The target was interleukin-1 family member 10 from Sorex: MCSLPMARYYIIKDKDQKALYIRGDQLLAGNPETDNFCAEKICVLPNRELERTKFPIFLGTHGGSRCLACVKTEEGPSLQLEDVNIEDLYKGGEQTTRFTFFQKSLGSAFRLESAAWPGWFLCSPAKSQELVGLTQETEPSTLTEFYFEQSR

The starting design was an 85-residue minibinder: ERRRRFFSEEDEEFLEAIIFRIRVVMEENNYDPRFLEALEGLSERDFSDDPDSFVEALYNLLKKLADEGNSQAQFLLMMFEYHFL

Here is the predicted structure of the unmutated complex.
Amino acid sequence: MCSLPMARYYIIKDKDQKALYIRGDQLLAGNPETDNFCAEKICVLPNRELERTKFPIFLGTHGGSRCLACVKTEEGPSLQLEDVNIEDLYKGGEQTTRFTFFQKSLGSAFRLESAAWPGWFLCSPAKSQELVGLTQETEPSTLTEFYFEQSR
Amino acid sequence: ERRRRFFSEEDEEFLEAIIFRIRVVMEENNYDPRFLEALEGLSERDFSDDPDSFVEALYNLLKKLADEGNSQAQFLLMMFEYHFL
Repeated sequence: MCSLPMARYYIIKDKDQKALYIRGDQLLAGNPETDNFCAEKICVLPNRELERTKFPIFLGTHGGSRCLACVKTEEGPSLQLEDVNIEDLYKGGEQTTRFTFFQKSLGSAFRLESAAWPGWFLCSPAKSQELVGLTQETEPSTLTEFYFEQSR
Repeated sequence: ERRRRFFSEEDEEFLEAIIFRIRVVMEENNYDPRFLEALEGLSERDFSDDPDSFVEALYNLLKKLADEGNSQAQFLLMMFEYHFL
């Protein structure tokens, strides 16, 4: 059970039905039928400080003790897991933007745009068991479309 | 509870955004016409006439769609619950 009573938990899958999972400090996407992993139950809370019509959210690991962050690197914006409690982000403050994604609908699917890096979207790799990252590419072959499945 | 609900301009914009997304979902997936009729009934209402009744009706619609497994409806229900329930 989640230790955060307000949070919702989702299994996130890409358009190729790969599920997101955590291994160490890395967020990966893989085929749950053939790869040896358990899909991560992603913790979701809204960002209360940004415009609600943009559907701003935080994404954390199960239990909410680490969150996805969009950070600057020498090679550009990069996705990282940071040791921060999602409930602390939910309370607000100065440094929540790097943890914020705008949930954008695309029919039944969603894209997740980084608030810190406009035009950069969460991206699932084409190959299984590779890193989830950020991309500016929005071509139809790019795996930036995801589905949430509410976890029991 | 004696406190009456009022919608701010931000509330109304948020509600319209939710309704728009659900309308797209219904149209793309050829949902039972009764869902679309319920949604259009909501979109034509003056939010201020009976805000509590509006909240209840939209909640019930979102819940029905979410229970059917619609991914967008499940997310929107969560956002709706956070802000209004």

The site centered on the target's loop residue F55, with helical R52 nearby and a strand surface that included R8, V44, P46, I57, Q103, S105, F148 and Q150. The binder approached it with helices 1 and 4. All structures and outcomes here were model predictions, and none was tested experimentally. Each candidate was built on and compared with the template, meaning the best design up to that point.

## Candidate 1: R21Y/L76M

Introducing R21Y/L76M gave a large decline in predicted binding. On helix 1, R21 had lain against target F55 and S105 and hydrogen-bonded to the side chain and backbone of target Q103. Tyrosine kept only the packing, while M76 on helix 4 met target F55 as leucine had. The lost hydrogen bonds may have contributed, but the two substitutions could not be separated.

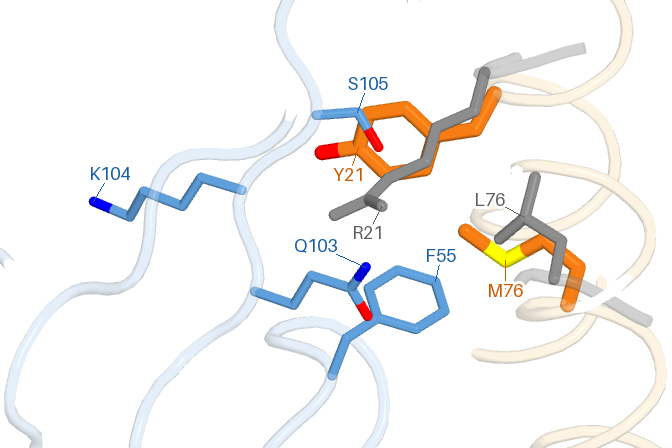
R21Y/L76M near target F55, Q103 and S105, with old side chains gray, new ones orange and target residues blue. Only one of the repeated predictions is pictured each time, with dashes for its possible hydrogen bonds; the description keeps to bonds found in a majority of the models.

## Candidate 2: E10K

Under E10K, predicted affinity hardly moved. The helix 1 glutamate had packed and formed a salt bridge with target R52, whereas lysine made a backbone hydrogen bond to it. Binder Y82 also lost touch with target M6. This salt bridge appeared dispensable when another polar link remained.

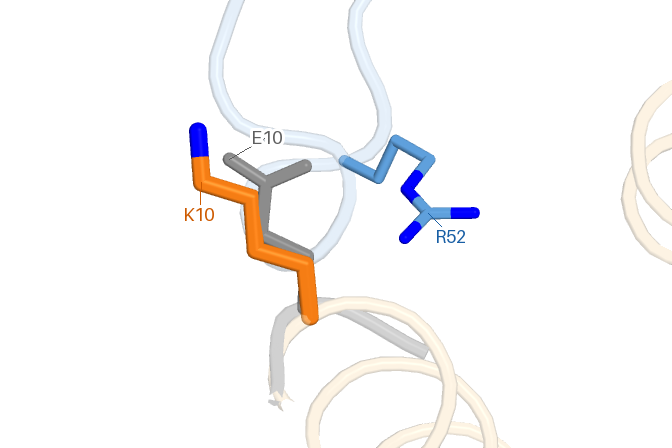
E10K beside target R52.

## Candidate 3: F75T/M78R

The modelled effect of F75T/M78R on target engagement was a large reduction, and no reliable bound arrangement emerged. On helix 4, F75 had nestled among target F55, I57, Q103 and F148, and M78 had rested on target R8 and V44. Threonine probably left a gap, and arginine may have been repelled by R8, though neither was tried alone.

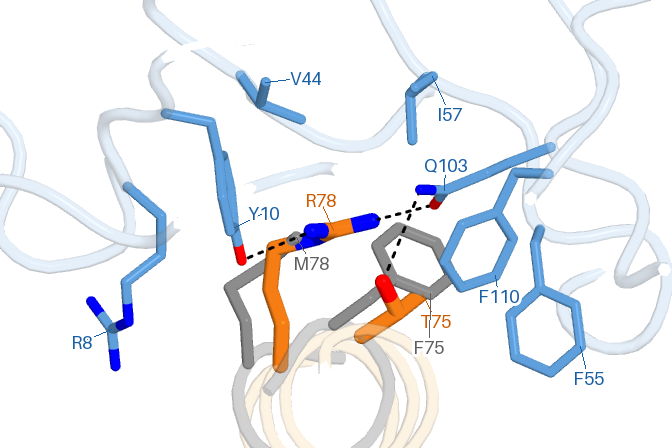
F75T/M78R with target R8, V44, F55, I57 and Q103.

## Candidate 4: R21S

R21S looked like a step backward in predicted binding. Serine only grazed target F55 and S105 and made none of arginine's hydrogen bonds. Binder S71 gained packing on target F148, and binder Q72 bonded to target Q103, but these apparently could not make up for so short a side chain.

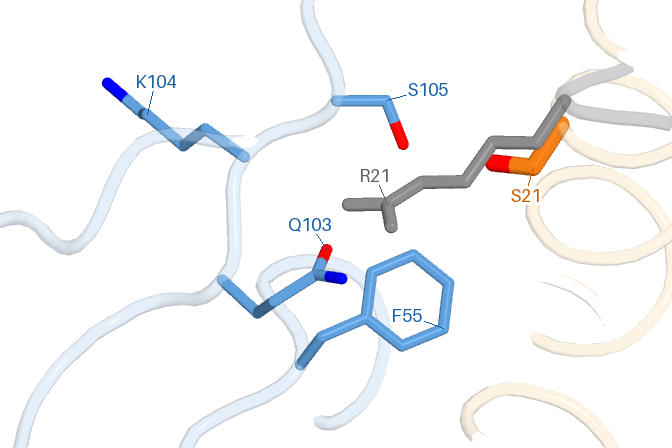
R21S near target F55, Q103 and S105.

## Candidate 5: N29M

Carrying N29M, the binder was expected to bind much as before. N29 on helix 1 had only brushed target S108, and methionine found no lasting partner, so little was at stake. A new hydrogen bond from binder H83 to target R52 brought no evident benefit.

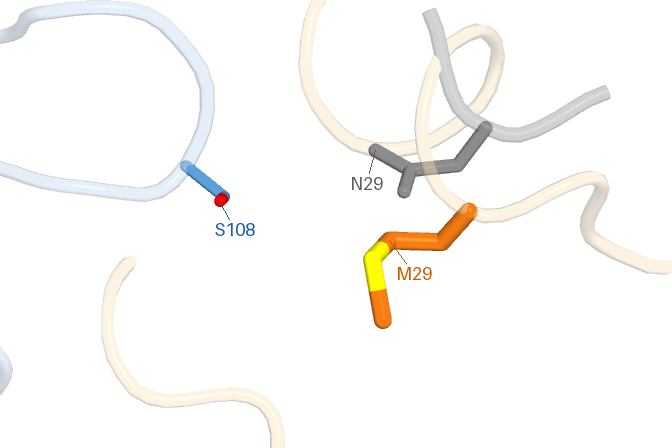
N29M beside target S108.

## Candidate 6: R21E/L58M

Introducing R21E/L58M produced no real shift in predicted binding. E21 still packed on target F55 and hydrogen-bonded to target S105 in place of Q103, which binder Q72 picked up. Position 58 on helix 3 stayed off the interface. Reach and a polar tip therefore seemed more important than positive charge at position 21.

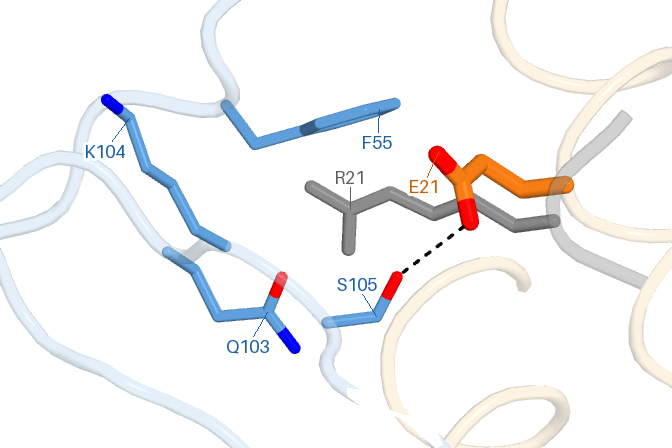
R21E, from R21E/L58M, near target F55, Q103 and S105.

## Candidate 7: F14A

Under F14A, computed affinity moved downward. The helix 1 phenylalanine had covered both R52 and F55 of the target, while alanine reached only R52. Losing the contact between the two aromatic rings was the likely cost.

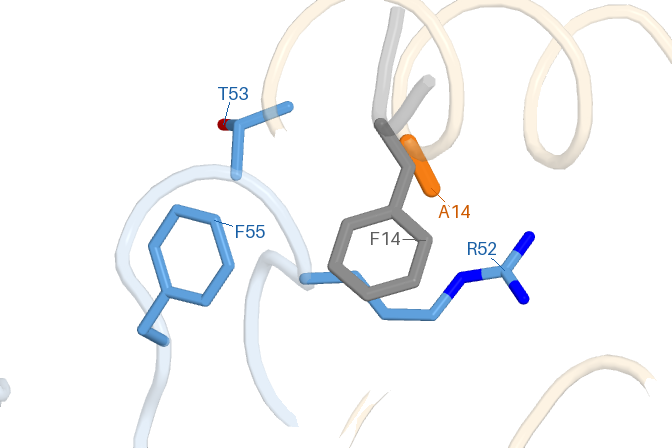
F14A with target R52, T53 and F55.

## Candidate 8: F75M

The predicted effect of F75M was reduced engagement. Methionine kept target Q103 and F148 but traded target F55 and I57 for Y10 and F110, and binder R21 lost a hydrogen bond to Q103. Hydrophobicity alone seemed insufficient here, perhaps because the flat ring fitted against F55 and I57 better than a flexible chain could.

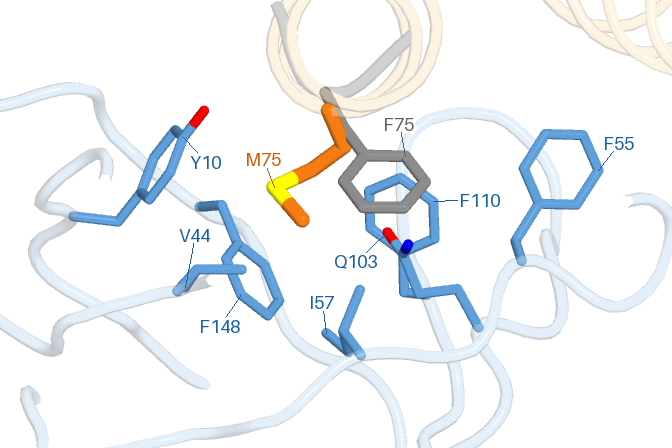
F75M among target Y10, F55, I57, Q103, F110 and F148.

## Candidate 9: Y82D

Y82D looked like an improvement in predicted binding. On helix 4, tyrosine had packed against target M6, P46 and Y90. Aspartate retained P46 and Y90, added a hydrogen bond to Y90 and formed a salt bridge with target R48, suggesting that this edge suited an acid better than a ring. Elsewhere, binder E10 and H83 gained hydrogen bonds to target R52, and binder Q72 to target Q103. This candidate became the template.

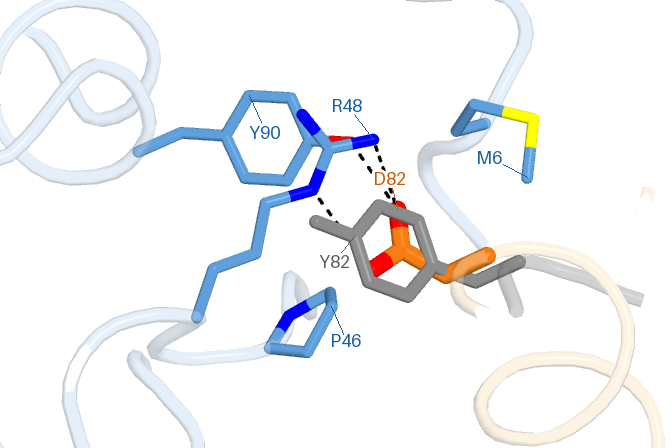
Y82D with target M6, P46, R48 and Y90.

## Candidate 10: E28T

With E28T, the binder was predicted to engage about as readily as the template. The helix 1 glutamate had touched target G107 and hydrogen-bonded to target S108, and threonine held neither contact. Those loop interactions evidently added little, possibly because water competed for them.

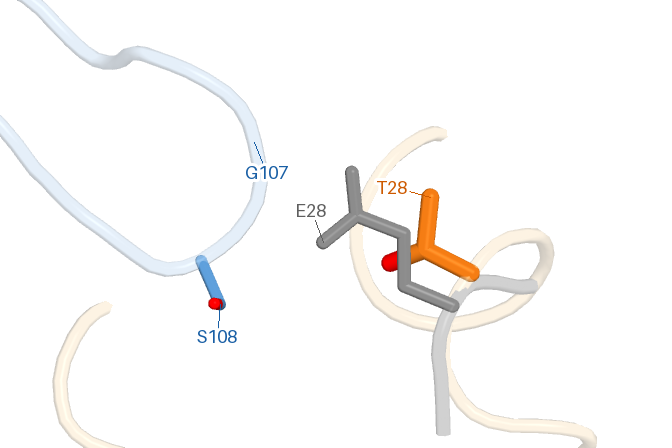
E28T beside target G107 and S108.

## Candidate 11: E13Q/F14A

Introducing E13Q/F14A brought a steep decline in predicted binding and left the binder's placement uncertain. On helix 1, E13 had only skimmed target T53, while F14 had packed on target R52 and F55. F14A had already been unfavorable alone on the earlier template, but the old contacts did not explain the larger drop here.

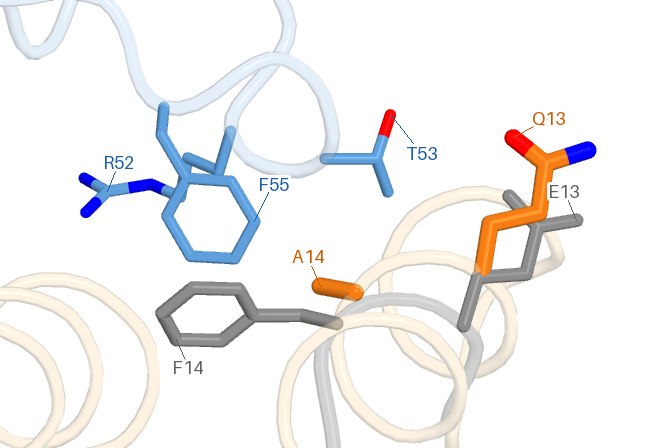
E13Q/F14A with target R52, T53 and F55.

## Candidate 12: D11Q/M79F

Under D11Q/M79F, modelled affinity fell. Q11 on helix 1 gave up aspartate's salt bridge with target R52, and binder E10 also loosened its hold there. F79 on helix 4 kept methionine's contacts with target P46 and F55 and extended to target P56 and I57. Either the weakened R52 pairing or the bulkier ring could have been responsible.

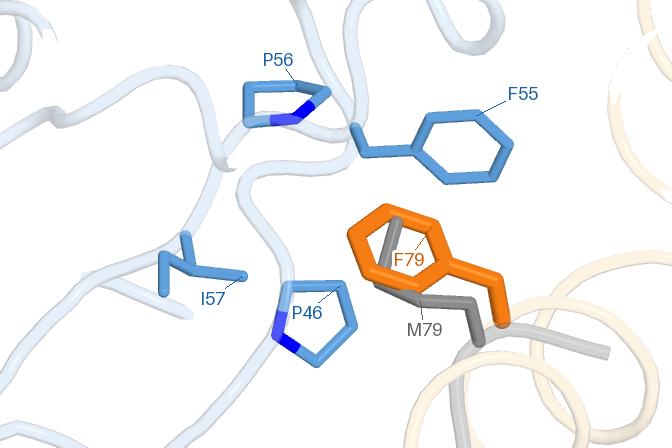
M79F, from D11Q/M79F, among target P46, F55, P56 and I57.

## Candidate 13: R21K/V25A

R21K/V25A left predicted engagement comparable to the template's. Lysine preserved the packing on target F55 and S105 and hydrogen-bonded to target Q103 and S105, again consistent with a long polar side chain suiting position 21. Further along helix 1, A25 only grazed target G107 and S108, as valine had.

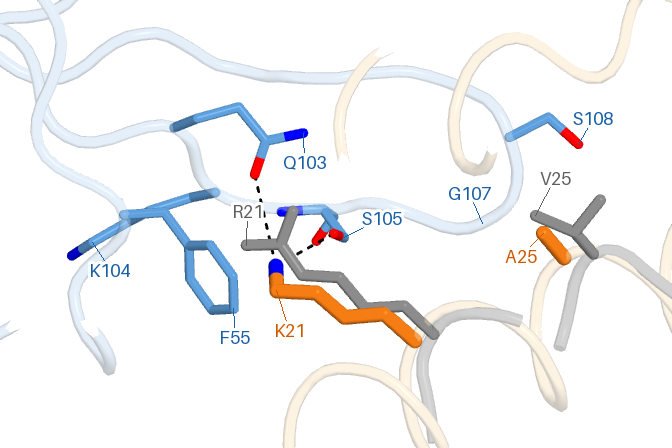
R21K/V25A near target F55, Q103, S105, G107 and S108.

## Candidate 14: F14R/I18M

F14R/I18M looked like a long step backward in predicted binding, with no dependable docked structure. Both original helix 1 residues had packed on target F55, and F14 also on target R52. Placing arginine beside R52 while removing the aromatic ring plausibly hurt, although the share of I18M remained unknown.

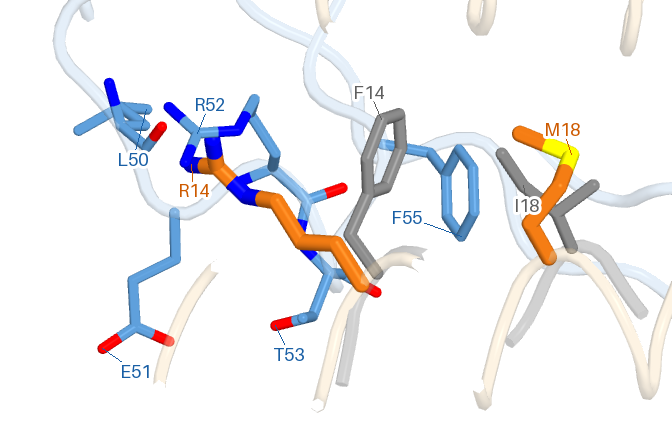
F14R/I18M laid onto the template's pose, with target E51, R52, T53 and F55.

## Candidate 15: Q72P/Q74E

Carrying Q72P/Q74E, the binder was predicted to bind more readily. Q74 on helix 4 had a backbone hydrogen bond to target Y10 and had packed and bonded with target Q150. E74 packed against target R8, Y10 and Q150 and hydrogen-bonded to Y10 and Q150. P72 surrendered glutamine's bond to target Q103 and only brushed target S108. Binder A66 and S71 gained hydrogen bonds to Q150, and binder M78 reached target L45.

The acid may have suited the positive surroundings of R8, and proline may have steadied the start of helix 4, but neither effect was isolated. Both substitutions joined Y82D in the template.

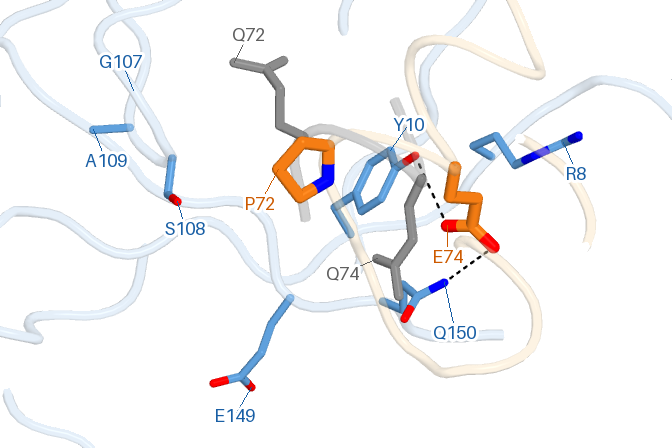
Q72P/Q74E with target R8, Y10, S108 and Q150.

## Candidate 16: M79H

Introducing M79H caused a large decline in predicted binding. Histidine kept target P46 and F55, reached target P56 and hydrogen-bonded to target Q103. However, binder E10, R21 and E28 lost hydrogen bonds to target R52, Q103 and S108, respectively. A rigid, polar ring in this hydrophobic spot may have unsettled the seating of helix 1.

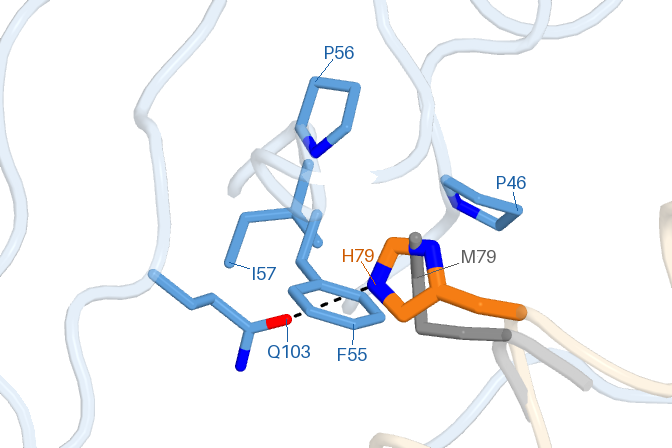
M79H among target P46, F55, P56 and Q103.

## Candidate 17: N29L

Under N29L, computed affinity stayed about level. In this template N29 had hydrogen-bonded to target S108, and leucine made no persistent contact. As with E28T, a link to that loop seemed expendable.

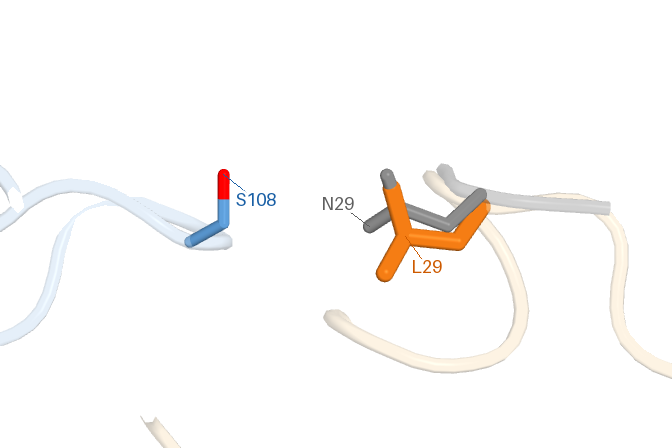
N29L beside target S108.

## Candidate 18: E10I

The modelled effect of E10I was reduced engagement. Glutamate had formed a salt bridge with target R52 and a hydrogen bond to its backbone, whereas isoleucine only skimmed target E51 and R52. Binder M78 also lost target L45. Since lysine had been tolerated on the starting design, the problem was probably the loss of all polar contact with R52, more than the loss of charge.

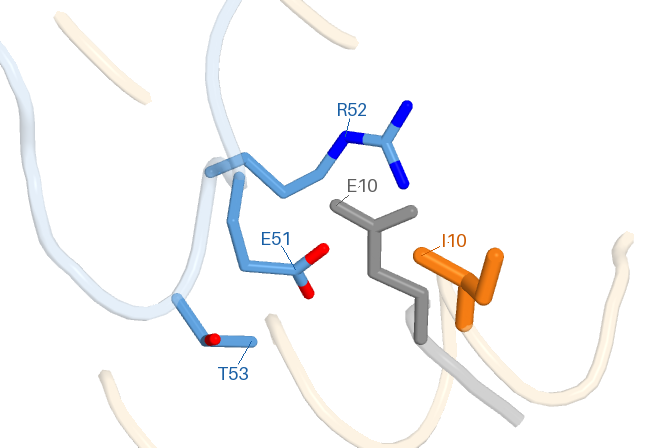
E10I with target E51, R52 and T53.

## The resulting design

The best design carried Q72P/Q74E/Y82D, had a confidently modelled interface and was predicted to bind far better than the start: ERRRRFFSEEDEEFLEAIIFRIRVVMEENNYDPRFLEALEGLSERDFSDDPDSFVEALYNLLKKLADEGNSPAEFLLMMFEDHFL

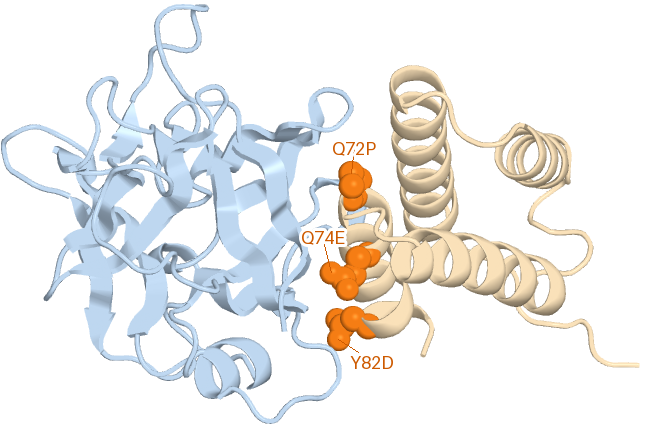
The final complex, with the target pale blue, the binder pale orange and the side chains that differ from the start as orange spheres.

The predictions favored a hydrophobic center around target F55, formed by binder F14, A17, I18, F75, L76 and M79, with binder M78 covering target V44, L45 and P46. Phenylalanine was preferred at 14 and 75, where each single replacement lowered predicted binding. Flexible methionine was preferred at 79, where both candidates with rings fared worse, though only histidine was tried alone.

Around that center, the predictions favored polar partners for the target's rim. Binder D82 paired with target R48 and Y90, the clearest gain from a single substitution. Binder E74, introduced together with P72, lay against target R8, Y10 and Q150, while binder E81 formed a salt bridge with R8. Binder E10, D11 and H83 held target R52, with position 10 apparently needing a polar residue. Position 21 accepted long polar side chains of either charge that could pack on target F55 and bond to Q103 or S105. Positions 25, 28, 29 and 58 tolerated the substitutions tried.

The predictions argued against shrinking the side chains around target F55, putting histidine at 79 or placing isoleucine at 10. Less certainly, because the substitutions came in pairs, they also disfavored tyrosine at 21 and arginine at 14 or 78, next to the target's own arginines.